# Side-chain changes in a nanobody against a thioesterase

The target is a thioesterase from Pseudomonadota, and the binder is a nanobody (VHH) of 113 residues.

Target sequence: MNLWFRLIWMLLTSRLRPRAGIFDTTVLRMRVLPNDLDFNGHVNNGRYYTLADIGRMDFVLRTGAAKVALQRKAAPIVGDNMAKFRKDLKLFERYELHTRVLGWDEKWVFMEHRFVRGGRVGGLVLMRGLFRARDGVVTPAELLHDMQVDVPSPALPAWVAEWSAACDRLAGDVRAEEALAATPPAPGHRAPELPAARPGHLGGR

Starting nanobody: EVQLVESGGGVVQPGGSLRLSCVASRIIVSDRNMAWYRQTPGNQRDWLATILANGQLAYADSVKGRFTVSRDNAKNTVYLQMNSLRPEDTALYYCRDSDPAYWGQGTLVTVSS

The two are predicted to dock like this:
């Protein structure tokens, strides 16, 4: 419920904030609310991702990416998130959610969300995402072309590229495991009573 | 604290040219993405152009081909060369760095006969 109010408030106030270029950092000014906290009085770790979603929506609205995605009937998809937790945000503290694009490859856009208080970063979310229409993924190049901002990606930090490769490897391993489990038994055999998950199957190819 | 000082605005006829300057203090313009925005009365500020730290350029479609962003690292200054000016380019023009905290007072450009 509370995140819906924040989302609606962000949408209603969007025109009061500057329209941004794709390489600018957008800022939302926010406050820690009681329903952001876990039982330990800290901002819930998962809440950083849902707050980042709000910052990302603001960014795509203010850069014009949302308009282009809607024209293609494409929905935003978060492929992967990671978070770095540095310093707790306390109840009712004001903070800024800074959102920016780090770059893109042929498939993924990489974005960073920083939770900033007093000039210090308390938390950080890195994500890679894309837009998907019914006829497939809208590539970053297609999106930028439609936005009339045809520029090459800045170089991604090396560790971001490594993280992205690890995410791809994990996805590939899961797909290989699923394909093996879906293979029918040979004619004349019944599926094993034991779960088909074999020791070591997570190392898929 | 970061200070960005815009200058070079003035009154110009349609089809004319102006060059805006943005002198930065407490940051190095070549280490940052630097951008120009403009604001017309009653509207939100709009992004126009960015020069990235690596030297790449990006332009909003409305100014592409007419405006050129550049920088002079020795003077710690970013420029906006505006050519083929139109009455709709009349606005208050702002310089900004990639960190979002500060807007200067801007420099006024008026395009009129």

The site centres on target residues 14 to 25, mostly loop, with neighbouring strands and a second loop running from Q148 to P154. Numbering is sequential along each chain, not by an antibody scheme. All structures and binding outcomes here are computed, not measured in the lab.

At the start, the nanobody's framework makes much of the contact, with binder Y37, Q44 to W47 and W103 lying along the first target loop. The binder's CDR2 meets target F23 and P152, and its CDR3 meets target T25. Each step makes a change to the incumbent, the best design so far.

1. Binder L57, in CDR2, only grazes target V151. Compared with the incumbent, does the L57W version have improved binding? No, predicted binding declines sharply. Tryptophan gets no closer hold on V151, while binder Y37 loses contact with target P18, binder Q44 loses its hydrogen bond to the target R17 backbone, and binder D46 no longer rests against target R19. The bulky ring may shift how the framework sits.

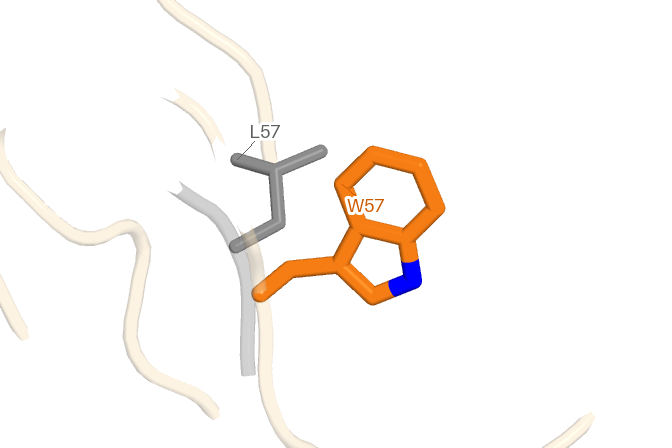
Close-up of L57W, with the old side chain gray and the new one orange; target residues, blue in close-ups, are too distant to be drawn. Throughout, dashed lines are the polar contacts of just the one model drawn; the text counts only contacts that most of the models share.

2. Binder N54, in CDR2, brushes target P154. Is the effect of N54W on affinity positive, negative or null? Strongly negative, by prediction. The variant has no reliable placement on the target, so its contacts cannot be read. Aromatic rings often stack well on proline, but this one may be too large for the spot, or the binder loop may need asparagine to turn.

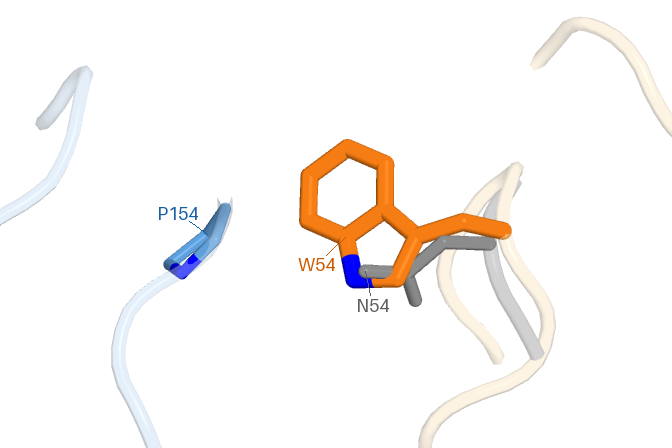
N54W laid onto the earlier design's pose, with target P154.

3. Binder R96, in CDR3, hydrogen-bonds to the backbone of target T25. How does the R96Y variant stack up against the incumbent? Far behind it in predicted binding, with no dependable bound arrangement. Tyrosine probably cannot reproduce the hydrogen bond of the long, flexible arginine, and it also removes a positive charge near the acidic target D24.

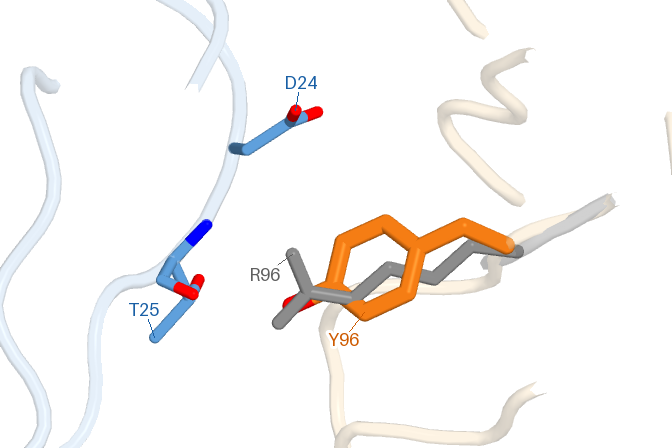
R96Y laid onto the earlier design's pose, with target D24 and T25.

4. Binder T50, in CDR2, makes slight contact with target D24. Is T50R a gain or a loss for binding? Seemingly a large loss, as modelled, and the nanobody's position becomes uncertain. Arginine could in principle pair with the aspartate, but there may be no room for it so close to the target loop.

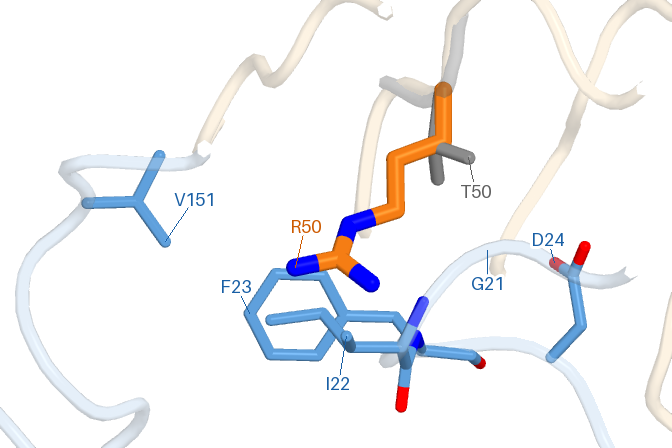
T50R laid onto the earlier design's pose, with target G21, I22, F23, D24 and V151.

5. Binder A53, in CDR2, has no lasting contact with the target. What does A53E do to affinity? It lowers predicted affinity greatly, and no clear complex emerges. The contacts do not explain this, though an added charge or a longer side chain might disturb CDR2.

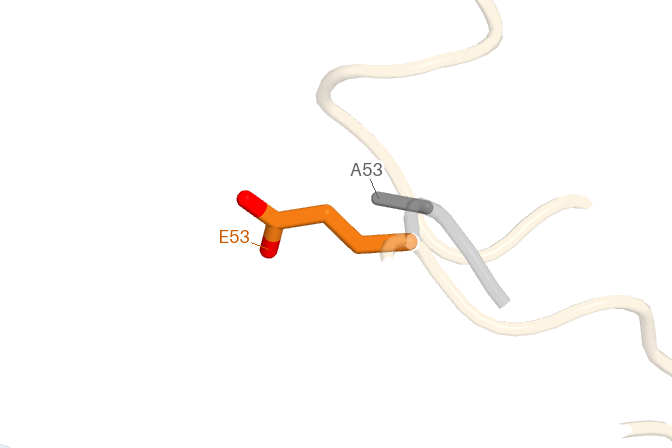
A53E, with no target residue near enough to be drawn.

6. Binder A58, in CDR2, sits against the ring of target F23. Does A58K improve binding over the incumbent? No, computed binding falls steeply, and the variant cannot be placed with any assurance. A methyl group suits close contact with an aromatic ring, whereas lysine probably brings too much length, along with a charge that is costly to bury.

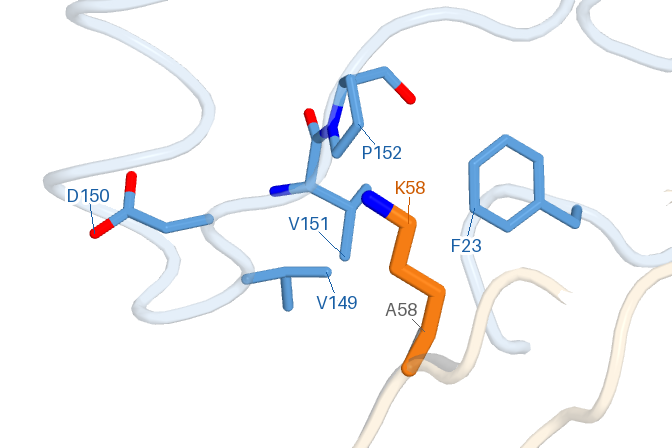
A58K laid onto the earlier design's pose, with target F23 and V149 to P152.

7. Binder L57 still has only its glancing contact with target V151. Is the effect of L57M positive, negative or null? About null for predicted affinity, so leucine stays. Methionine grazes V151 in the same way, and binder D46 loses its close fit against target R19 at no evident cost. This position seems to accept a flexible side chain of about leucine's size more readily than tryptophan.

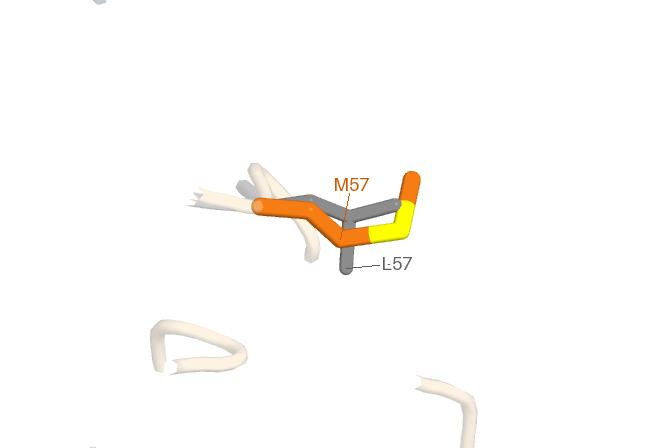
L57M, with no target residue close enough to appear.

8. Binder A35, in CDR1, lies just within reach of target D24. How does A35L stack up against the incumbent? Far behind it in modelled binding, with no trustworthy fit to the target. A branched, oily side chain may crowd the aspartate, which hydrogen-bonds to nearby binder Y37.

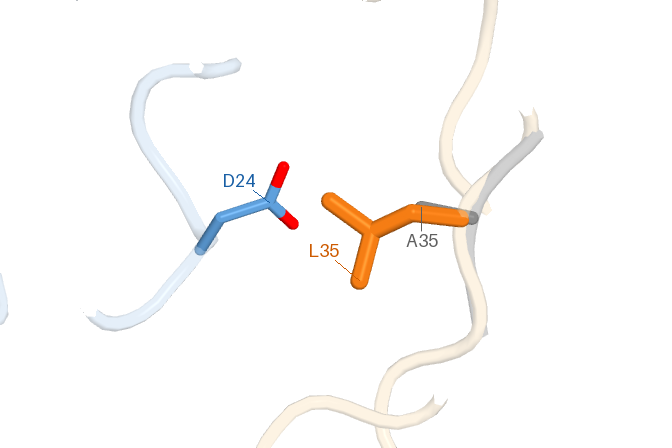
A35L laid onto the earlier design's pose, with target D24.

9. Binder P100, in CDR3, makes no consistent contact with the target. Is P100Y a gain or a loss? Seemingly a gain in predicted binding, and this variant becomes the incumbent. Tyrosine finds no regular partner either, and binder D46 no longer lies snugly against target R19, so the contacts do not account for the result. Replacing the rigid proline may let CDR3 take a more suitable shape.

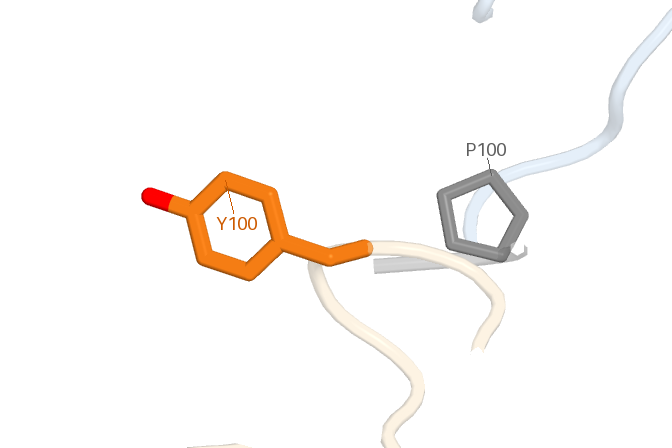
P100Y, with the old binder laid onto the new pose and no target residue near enough to be drawn.

10. In the new incumbent, binder D99 in CDR3 hydrogen-bonds through its own backbone to target T25. What does D99L do to affinity? It lowers expected affinity by a wide margin and leaves the binding arrangement in doubt. Leucine has the same backbone atoms, so the aspartate side chain may matter indirectly, by helping the loop hold them in place.

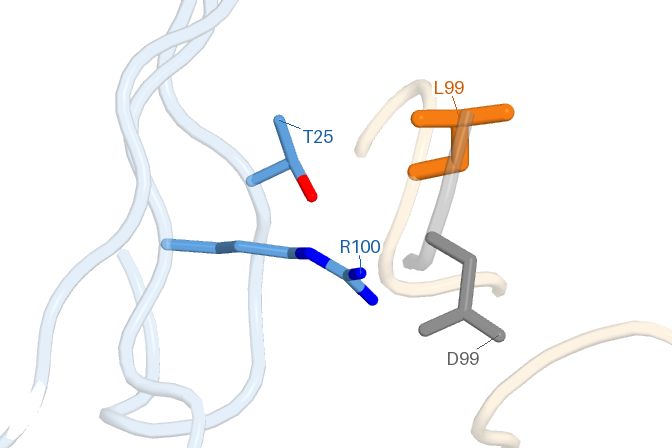
D99L, with target T25 and R100.

11. Binder A101, in CDR3, lightly brushes target T25 and V27. Compared with the incumbent, does A101D improve binding? Yes, predicted binding improves, and the change is carried forward alongside P100Y. The aspartate rests against target V27 and forms a salt bridge with target R29, while binder T50 gains a hydrogen bond to target D24. Pairing with an arginine that alanine leaves unused is the likely benefit.

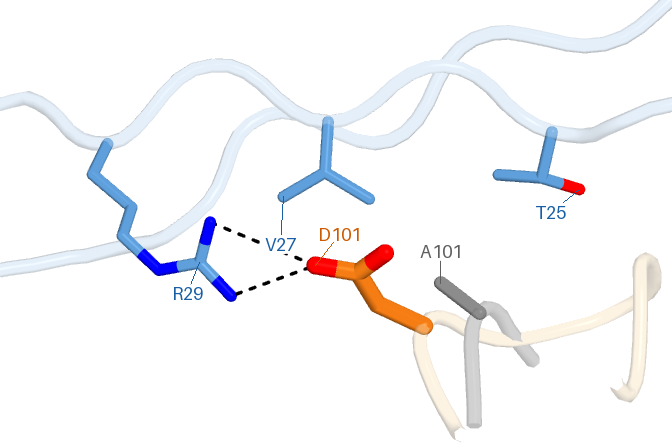
A101D, with target T25, V27 and R29.

12. Binder N33, in CDR1, hydrogen-bonds to the backbone of target F23 in this incumbent. Is the effect of N33D positive, negative or null? Heavily negative for computed affinity, with no convincing complex. Asparagine's amide can donate a hydrogen bond, which the similarly shaped aspartate cannot. That difference, perhaps with repulsion from target D24, may explain the drop.

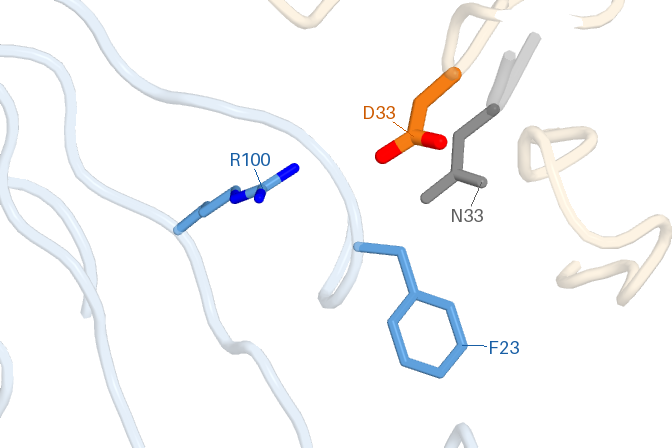
N33D, with target F23 and R100.

13. Binder L52, in CDR2, nestles against target F23 and P154. Where does L52K stand against the incumbent? Far behind it in predicted binding, and its placement is unreliable. Leucine's branched hydrocarbon suits these nonpolar rings, and lysine probably covers them less well while bringing a charge that neither can offset.

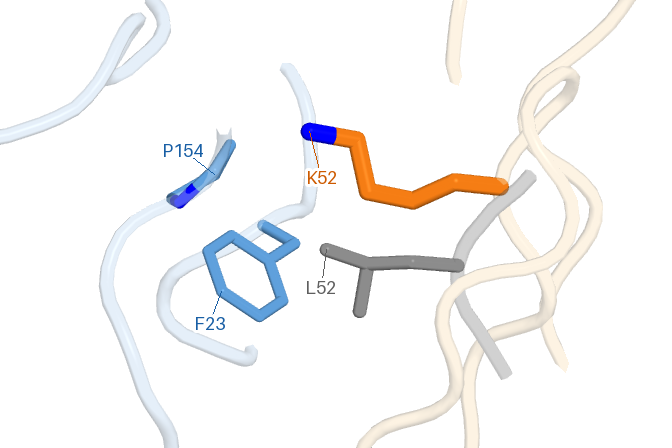
L52K, with target F23 and P154.

14. Binder A58 still rests on target F23. Is A58M a gain or a loss? Seemingly a large loss in modelled binding. Methionine reaches target I22, V149 and V151 as well as F23, but the hydrogen bonds from binder N33 to the target F23 backbone and from binder Q56 to the target P152 backbone disappear. The longer side chain may prop the surfaces apart, costing more than its added contacts return.

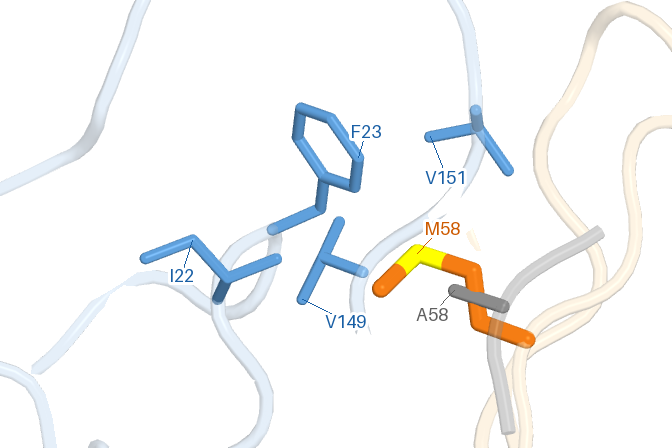
A58M, with target I22, F23, V149 and V151.

15. At the same alanine beside target F23, what does A58Y do to affinity? It lowers predicted affinity sharply. Tyrosine keeps the F23 contact, but the same hydrogen bonds from binder N33 and Q56 are lost, and binder Q44 stops resting against target R19. Since charged, aliphatic and aromatic replacements all fare badly here, size is the likeliest shared cause.

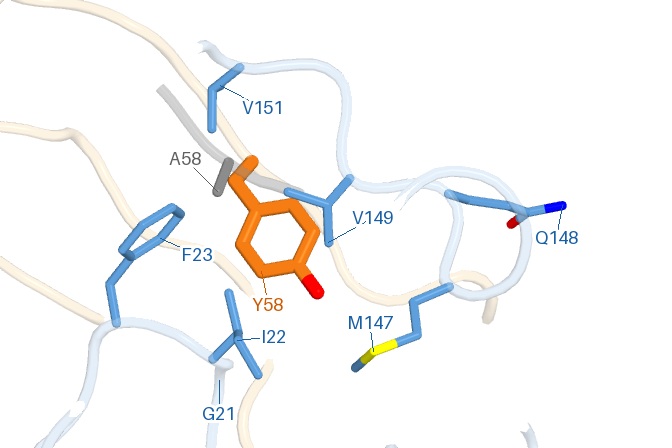
A58Y, with target G21 to F23, M147 to V149, and V151.

16. Binder D101 lies against target V27 and forms a salt bridge with target R29. Does D101K improve binding over the incumbent? No, expected binding declines greatly, and no well-defined complex remains. Lysine presumably turns attraction to R29 into repulsion, which fits the order at this position: aspartate ahead of both alanine and lysine.

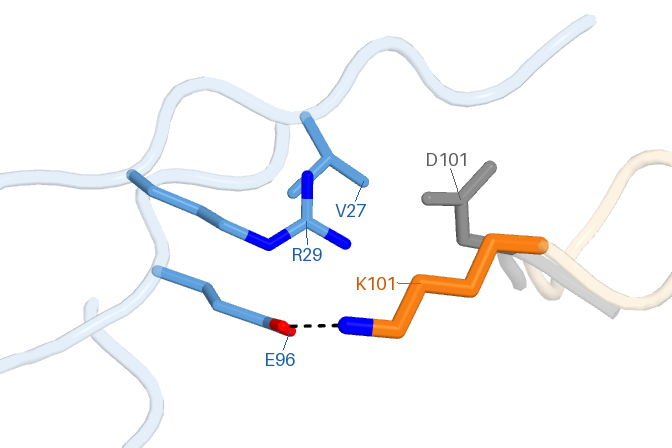
D101K, with target V27, R29 and E96.

The best design overall is P100Y+A101D. Its predicted binding is far better than that of the starting nanobody, and its interface is modelled with confidence.

Final nanobody: EVQLVESGGGVVQPGGSLRLSCVASRIIVSDRNMAWYRQTPGNQRDWLATILANGQLAYADSVKGRFTVSRDNAKNTVYLQMNSLRPEDTALYYCRDSDYDYWGQGTLVTVSS

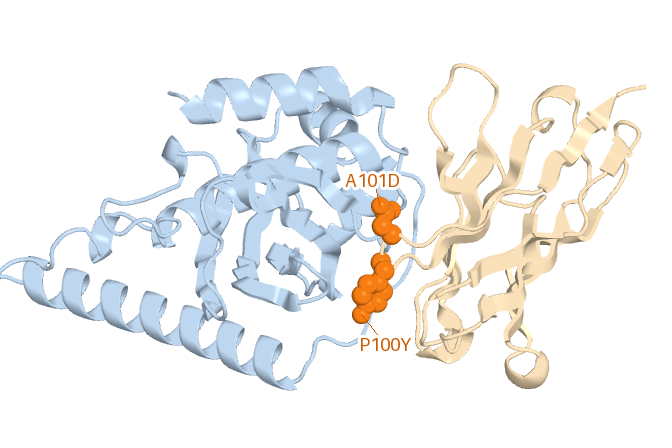
The whole final complex, with the target pale blue, the binder pale orange and the side chains of P100Y+A101D as orange spheres.

The predictions favor a binder that holds the target loop from P18 to T25 with framework and CDRs together. Binder R45 and W47 pair backbone to backbone with target R19, and the acidic binder D46 meets its charge. The aromatic binder Y37 and W103 cover target P18, while binder Q44 hydrogen-bonds to the target backbone just before it. Target D24 is surrounded by the hydroxyl-bearing binder Y37, T50 and S98 and the positive R96, and binder D61 and K64 meet target Q148. No step changes the framework, so its importance is inferred from contacts alone.

Around target F23, the predictions favor a nonpolar leucine at binder position 52, a small alanine at 58 and a hydrogen-bond donor at 33, with binder Q56 still reaching the target P152 backbone. In CDR3 they favor keeping R96 and D99, tyrosine over proline at 100, and an acidic side chain at 101 facing target R29. They weigh against added bulk at binder positions 35, 50 and 58, tryptophan at 54 or 57, negative charge at 33 or 53, and positive charge at 52 or 101. On this target, they favor preserving hydrogen bonds to the backbone over adding contact with a larger side chain.